# Mutating a nanobody against a Hyphomicrobiales mobilization protein

The nanobody covered two helices and their connecting loop on a mobilization protein from Hyphomicrobiales. The helices offered hydrophobic side chains bordered by charged ones, while the loop and the end of the first helix offered further charges and exposed backbone groups.

Target sequence: MARMSAKQRADQQVVRQKDLRDRMRDKRRPSRDDIARLLLWQIITGVSENRADRRKVLDRLRDEIVEGLERQGFDGRESEDAFEELVTKYEKGPYPFRPKRHLQKDAGGSGME

Starting nanobody: QVQLQESGGGLEQPGGSLRLSCATSGVVSRANMLGWYRQAPGKQRELVATFIAGFIIYYADFVEGRFTISRDNAKNTVYLQMNGLRPEDTAVYYCHARIRWSLDEKPEDYWGQGTQVTVSS

This is the structural model for those sequences.
């Protein structure tokens, strides 16, 4: 039975990680974080424009998310504050995510659909 | 084209029940909000219950557990089951959808024609 050294295993993992990043970049593949923040923005900005209704709906959404975060061990007050900072950030105008710098170099003429 | 059509309103006695239905066009399944508002004479339209992002449910405090919102995606229909009706529930009930058509545009609100619910005192 062949056994790899710790250095050999570490070296192979570095190569695998680089190869994965290169393929994702070449395929223009989004990360989980890219997908998640778009969904979060759509949810937060998709609720009512009426200020009173919007606040009630956002409070319900916040409470749902904070409950989940608390089950993971996050502090409730810090979780509420973090959520409200995102609400403030996203309320300030149109679609906030700029094109990724590396995709602009690779994507002459490519558009989002 | 967004279409919302309510039905199921009527006259009930206190403590009675009604089930409201809203037939929707298939594109409403993409709605950021889908649910029910009501408007009593001389009052502002107020949110009763809604789905948020298709899965989270909001109920107004005055519902007090008496109403249940549900949906049947195969039939493109959203429902409001109203139990324990009170005279103060008397209002026109509107089906409502809020839909984002483009990431670069604000979501738009759509309303049905309304169905009258009357609870005699």

All structures and binding changes were computed rather than measured, with each outcome reflecting how a structure prediction model judged the mutant's interface. Each mutant was made from, and compared with, the best nanobody so far, called the working design. Mutations always refer to the nanobody, and numbering is sequential along each chain rather than by an antibody scheme.

## E105R and P107S

In CDR3, Glu105 had no stable target contact, and Pro107 grazed the target's Thr45, Gly46 and Glu49. Predicted binding improved, and this mutant became the working design. Ser107 hydrogen-bonded to the Gly46 backbone and, through its own backbone, to Glu49, while Arg105 found no steady partner. The new bonds may have helped, but neither mutation was tested alone.

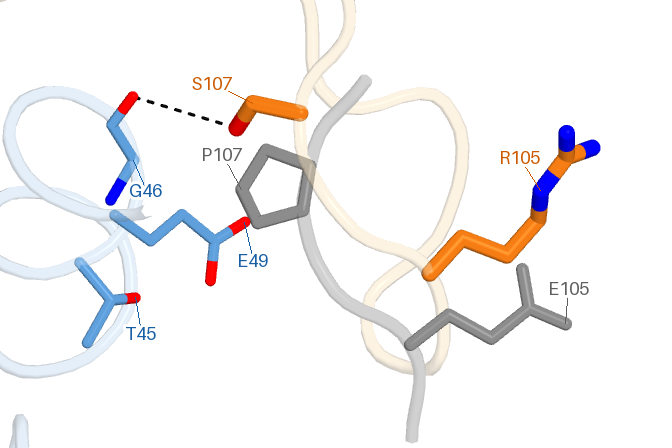
P107S and E105R with target Thr45, Gly46 and Glu49; close-ups show old side chains in gray, new ones in orange and target residues in blue. These views use one predicted model apiece and draw its polar contacts as dashes; only those that persist from model to model count as bonds in the text.

## I52V and K106S

Ile52 in CDR2 lay against target Val57 and Arg60, and Lys106 in CDR3 against target Glu49. Predicted affinity fell sharply. Val52 reached only Val57, and Ser106 scarcely met Glu49. Looser packing and the loss of a positive charge beside the glutamate were both plausible causes.

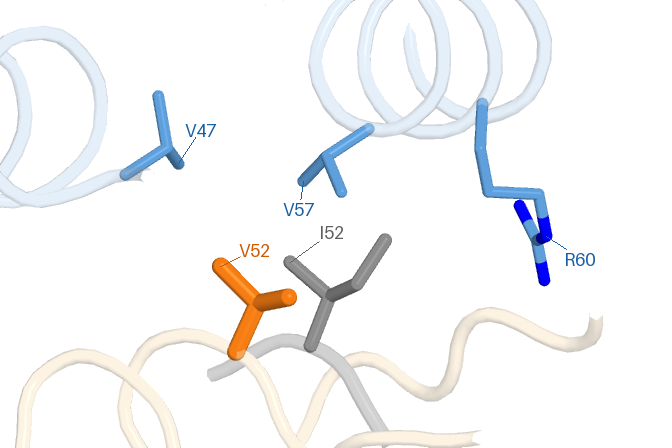
I52V with target Val47, Val57 and Arg60.

## A53Q, R100K and S107K

Ala53 in CDR2 brushed target Ile43. Arg100 in CDR3 touched target Trp41, hydrogen-bonded to Thr45 and formed a salt bridge with Glu49, while Ser107 bonded to Gly46 and Glu49. The predicted effect was negative. Gln53 packed against Ile43, and Lys100 met target Trp41, Gln42 and Gly46, but Lys107 had no lasting contact. Losing the bonds to Thr45, Gly46 and Glu49 probably outweighed the gains.

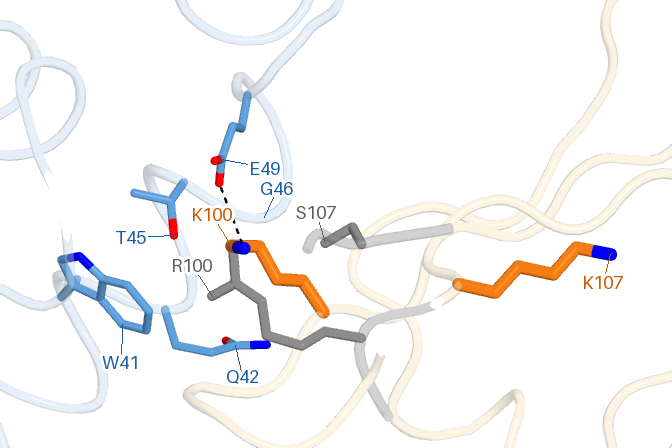
R100K and S107K with target Trp41, Gln42, Thr45, Gly46 and Glu49.

## N32S and R100T

Asn32 in CDR1 rested on target Gly46, and Arg100 spanned target Trp41, Thr45 and Glu49. Predicted binding was reduced. Ser32 added a hydrogen bond to the Gly46 backbone, but Thr100 touched only target Gln42. Threonine was probably too short to stand in for arginine.

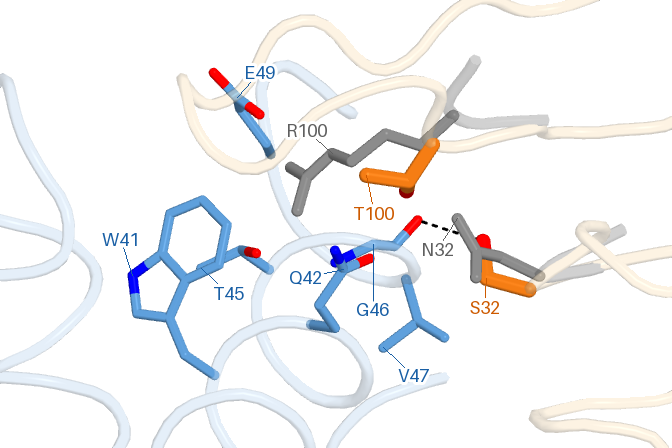
R100T and N32S with target Trp41, Gln42, Thr45, Gly46 and Glu49.

## N32K and Y58F

Asn32 touched target Gly46, and Tyr58 in CDR2 lay against target Lys56 and Arg60. The mutant was much less likely to bind, by the model, and could not be placed reliably. Contacts therefore could not show whether the added charge or the missing hydroxyl mattered more.

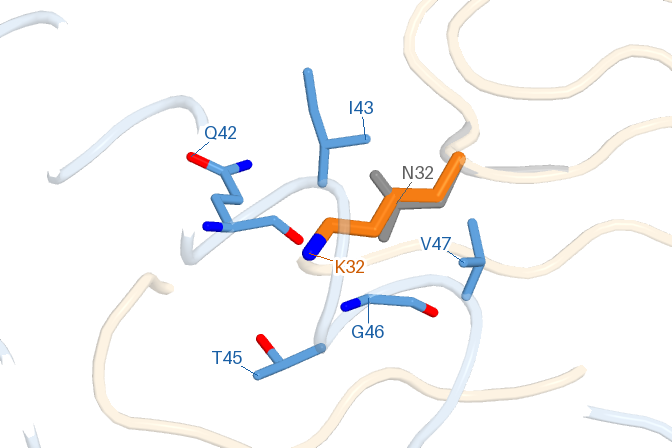
N32K, laid onto the working design's pose, with target Gln42, Thr45 and Gly46.

## M33T, R98V and S107N

Met33 in CDR1 contacted target Val47, Arg51 and Val57. Arg98 in CDR3 lay against Arg51 and hydrogen-bonded to the backbone of target Gly46 and Glu49, the residues Ser107 also held. Predicted affinity fell. Thr33 only grazed Val57, Val98 met target Ser48, and Asn107 bonded to the target's Thr45 backbone. The nanobody's Asp109 also lost its salt bridge to Arg51, suggesting a loosened grip on the loop.

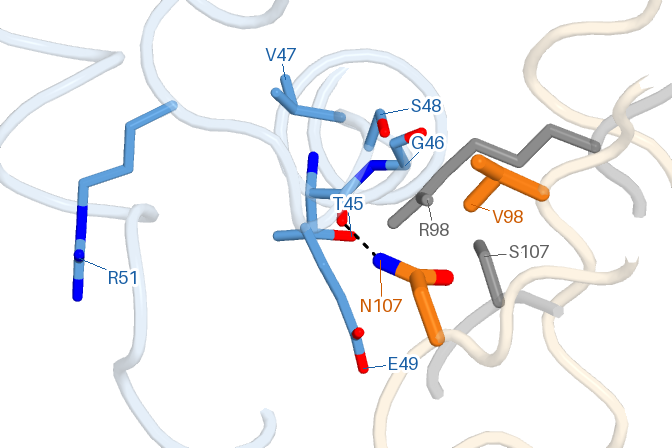
R98V and S107N with target Thr45, Gly46, Ser48, Glu49 and Arg51.

## N32S, Y58E and R98H

Asn32 and Arg98 met the target around Gly46, while Tyr58 covered target Lys56 and Arg60. These mutations were expected to hurt greatly, and no dependable pose emerged. Glutamate might seem suited to two basic neighbours, but it lacks tyrosine's broad packing face, and histidine lacks arginine's reach. Either could have contributed.

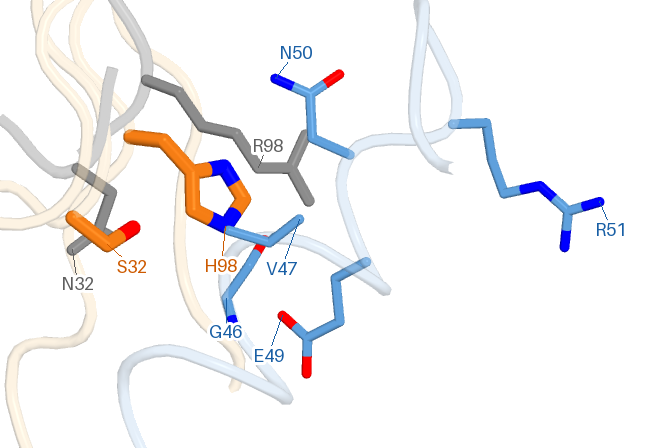
R98H and N32S with target Gly46, Val47, Glu49 and Arg51.

## Y58H, L103T and D109G

Tyr58 touched target Lys56 and Arg60. In CDR3, Leu103 contacted target Leu38, Gln42 and Phe97, and Asp109 paired with target Arg51. Predicted binding was greatly reduced. His58 kept both neighbours, and Thr103 met target Leu38, Trp41 and Tyr95. Gly109 had no steady contact, and Arg51 also lost the nanobody's Met33 and Tyr37, so a disrupted network around that arginine was one likely cause.

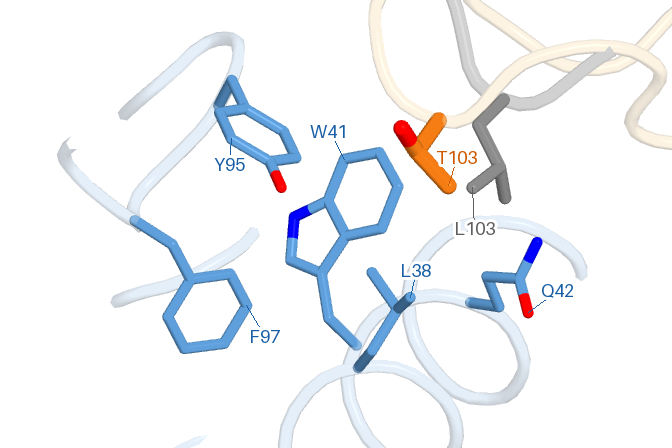
L103T with target Leu38, Trp41, Gln42, Tyr95 and Phe97.

## R98Y and R100G

Between them, the two arginines bonded to target Thr45, Gly46 and Glu49. The predicted effect was strongly negative. The model settled on no trustworthy complex, perhaps because two long hydrogen-bond donors had been removed together.

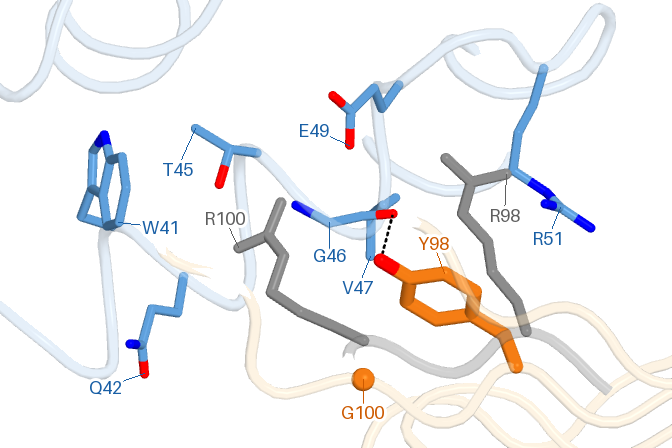
R98Y and R100G with target Trp41, Thr45, Gly46, Glu49 and Arg51.

## I52Y and R98S

Ile52 touched target Val57 and Arg60, and Arg98 held the target backbone at Gly46 and Glu49. Predicted affinity dropped steeply. Tyr52 bonded to the target's Ile43 backbone and nestled among Ile43, Val47, Val57 and Leu61, but Ser98 hardly reached the target. The extra packing apparently could not offset the bonds lost along the loop.

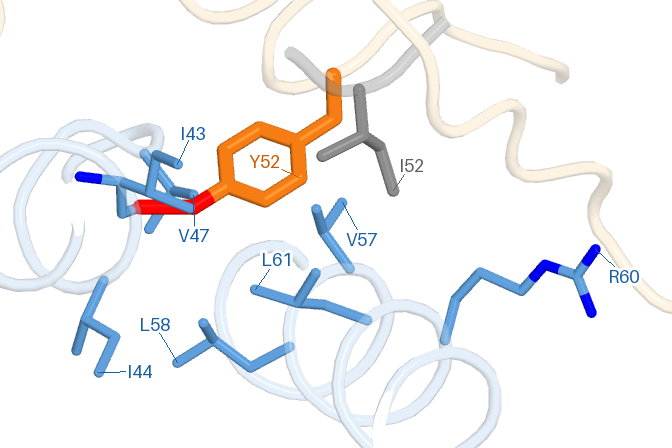
I52Y with target Ile43, Val47, Val57, Arg60 and Leu61.

## Y58D and S107T

Tyr58 lay on target Lys56 and Arg60, and Ser107 bonded to target Gly46 and Glu49. By the model, binding became far less likely, and the pose was uncertain. As with glutamate earlier, a complementary charge at position 58 may have been a poor substitute for tyrosine.

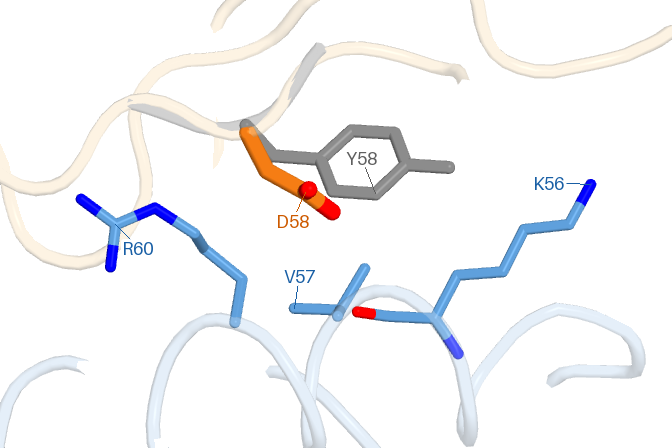
Y58D, laid onto the working design's pose, with target Lys56, Val57 and Arg60.

## I56V and K106N

Ile56 in CDR2 contacted target Arg60 and Glu64, and Lys106 touched target Glu49. Predicted binding was essentially unchanged, and the working design stayed as it was. Val56 and Asn106 kept the same partners, which probably explained the tolerance. A positive charge at position 106 thus seemed dispensable.

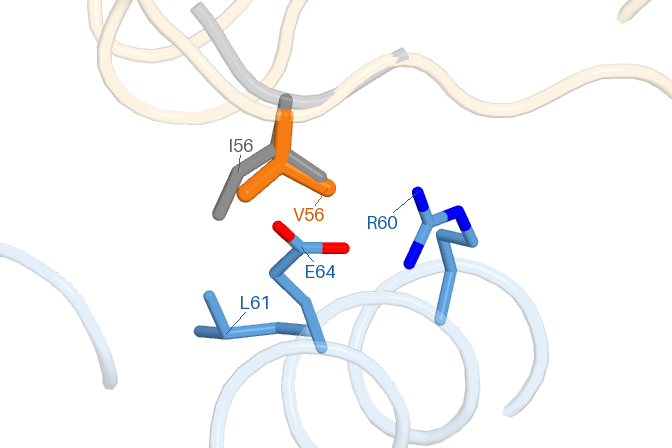
I56V with target Arg60, Leu61 and Glu64.

## I56N, I57V and R98K

Ile56 touched target Arg60 and Glu64, the neighbouring Ile57 bonded through its backbone to Arg60, and Arg98 held target Gly46 and Glu49. Predicted affinity fell greatly, leaving no reliable structure. Lysine preserves arginine's charge but not its branched hydrogen-bonding group, which may have mattered, although the CDR2 mutations could also have been responsible.

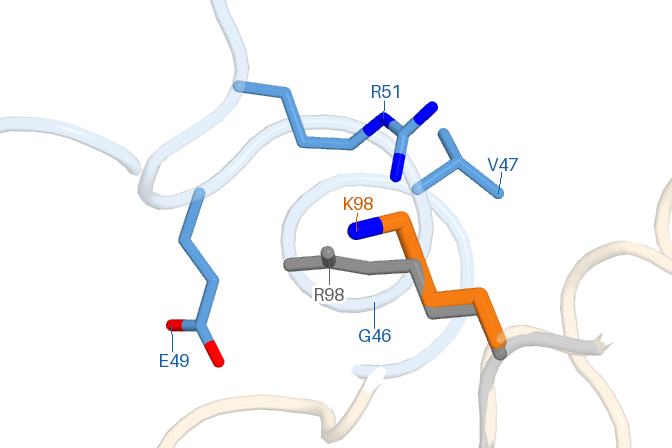
R98K, laid onto the working design's pose, with target Gly46, Val47, Glu49 and Arg51.

## A53L and H96E

Ala53 only brushed target Ile43, as His96 in CDR3 did target Arg51. Predicted affinity rose, and both mutations entered the working design. Leu53 packed against target Ile43 and Val47, and Glu96 formed a salt bridge with Arg51. Each turned a marginal contact into a chemically matched one, so either or both may have helped.

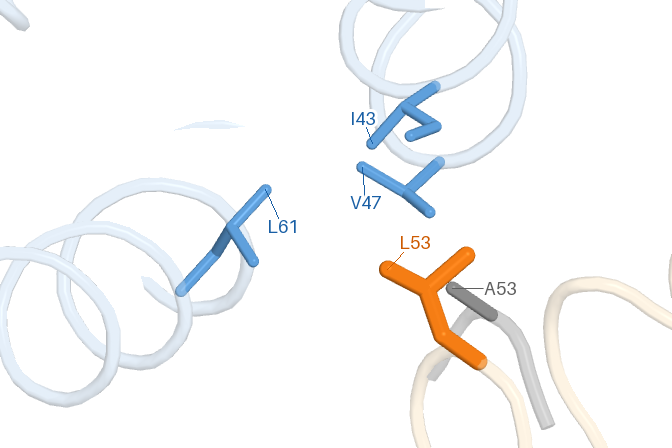
A53L with target Ile43, Val47 and Leu61.

## N32L, L103V and S107P

Asn32 rested on target Gly46, Leu103 now touched target Leu38, Trp41 and Gln42, and the Ser107 backbone bonded to target Glu49. The predicted effect was positive, and all three mutations were carried forward. Leu32 stayed on Gly46, Val103 kept only Gln42, and the restored Pro107 lay against Gly46 and Glu49. Glu49 also switched its salt bridge from the nanobody's Arg100 to Lys106. The contacts did not clearly explain the gain, but Ser107 was evidently not essential.

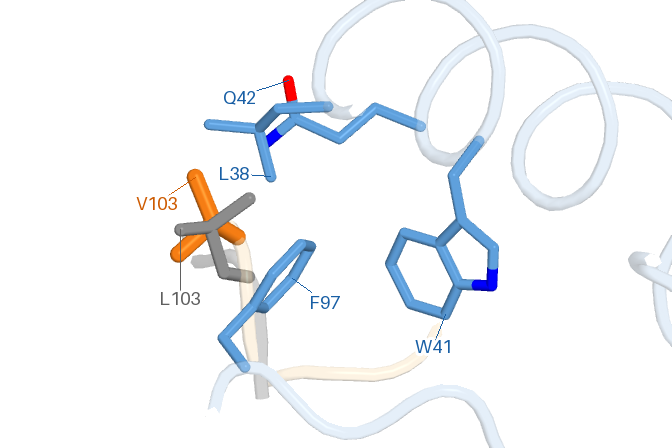
L103V with target Leu38, Trp41, Gln42 and Phe97.

## M33Q and Y58F

Met33 sat among target Val47, Arg51 and Val57, and Tyr58 against target Lys56 and Arg60. Predicted binding was sharply reduced. Gln33 retained only Val57, whereas Phe58 kept both partners. A polar amide probably suited the valines poorly, though a role for the tyrosine hydroxyl could not be excluded.

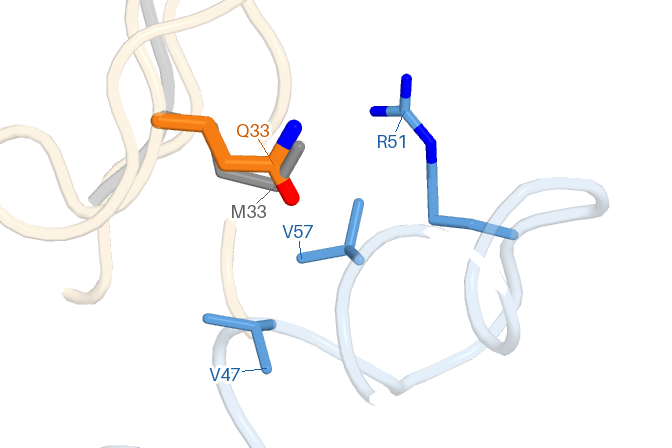
M33Q with target Val47, Arg51 and Val57.

## M33Q, L53T and V103P

Met33 contacted target Val47, Arg51 and Val57, Leu53 touched target Ile43, and Val103 touched target Gln42. The mutant was less likely to bind, by the model. The nanobody shifted: Gln33 bonded to the backbone of Ile43 and Val47, Thr53 stayed on Ile43, and Pro103 met target Trp41, Pro96 and Phe97. Losses elsewhere, including the bond from framework Tyr37 to target Asp53, may have outweighed these contacts.

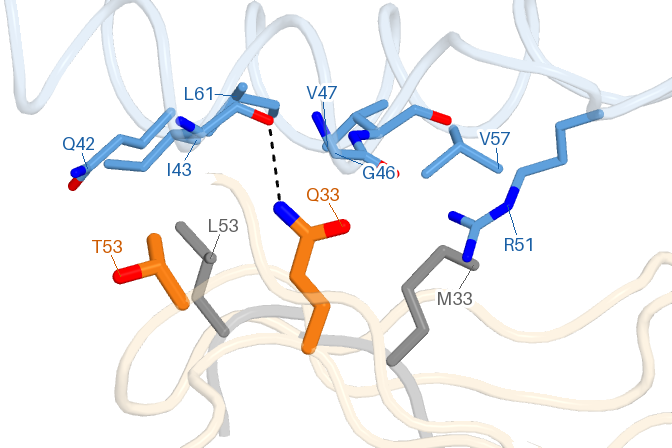
M33Q and L53T with target Ile43, Gly46, Val47, Arg51 and Val57.

## L32N, E96H and V103L

Leu32, Glu96 and Val103 contacted target Gly46, Arg51 and Gln42, respectively. Returning all three to their starting residues was expected to hurt severely, and the model gave no credible placement. Loss of the salt bridge to Arg51 was a plausible cause, but could not be separated from the other reversions.

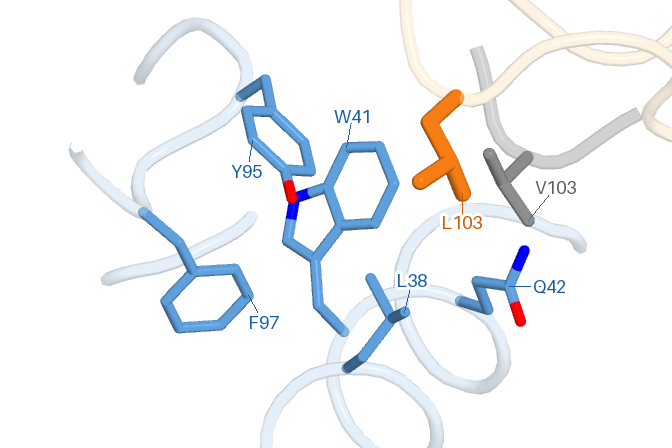
V103L with target Leu38, Trp41, Gln42, Tyr95 and Phe97.

## I52V and D109G

Ile52 lay on target Val57 and Arg60, and Asp109 paired with target Arg51. Predicted affinity fell steeply, with the pose too uncertain to interpret. Each mutation had already accompanied a large predicted loss, suggesting that the packing, the salt bridge or both mattered.

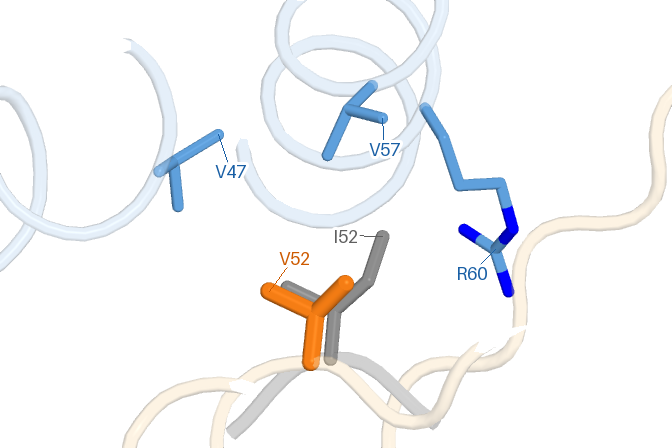
I52V with target Val47, Val57 and Arg60.

## The design with N32L, A53L, H96E, L103V and E105R

The best design overall was the one reached through N32L, L103V and S107P. It differed from the start at five positions, its interface was confidently modelled, and its predicted binding was greatly improved over the starting nanobody's.

Final sequence: QVQLQESGGGLEQPGGSLRLSCATSGVVSRALMLGWYRQAPGKQRELVATFILGFIIYYADFVEGRFTISRDNAKNTVYLQMNGLRPEDTAVYYCEARIRWSVDRKPEDYWGQGTQVTVSS

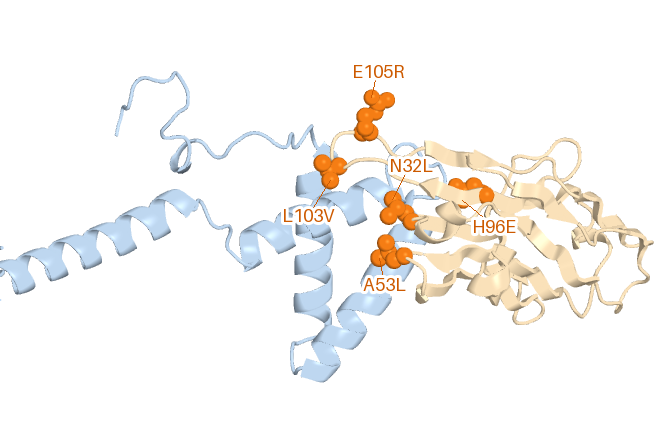
The final complex, with the target in pale blue, the nanobody in pale orange and side chains that differ from the start as orange spheres.

Because mutations always came in groups, the preferences of single positions remained inferences. At the target's loop, the predictions favored surrounding Arg51 with the nanobody's acidic Glu96 and Asp109 and its hydrogen-bonding Tyr37. They also favored arginines at nanobody positions 98 and 100, long enough to bond to the target's backbone and Thr45.

Over the target's Ile43, Val47 and Val57, they favored sizeable hydrophobic side chains, supplied by Met33, Ile52 and Leu53, with Tyr58 against target Lys56 and Arg60. Nanobody Leu32 and Val103 accompanied a predicted gain, and positions 56, 106 and 107 tolerated some variation. The predictions argued against shortening Ile52, making position 33 polar, removing either acid near target Arg51, or replacing Tyr58, Arg98 or Arg100, even with close chemical relatives.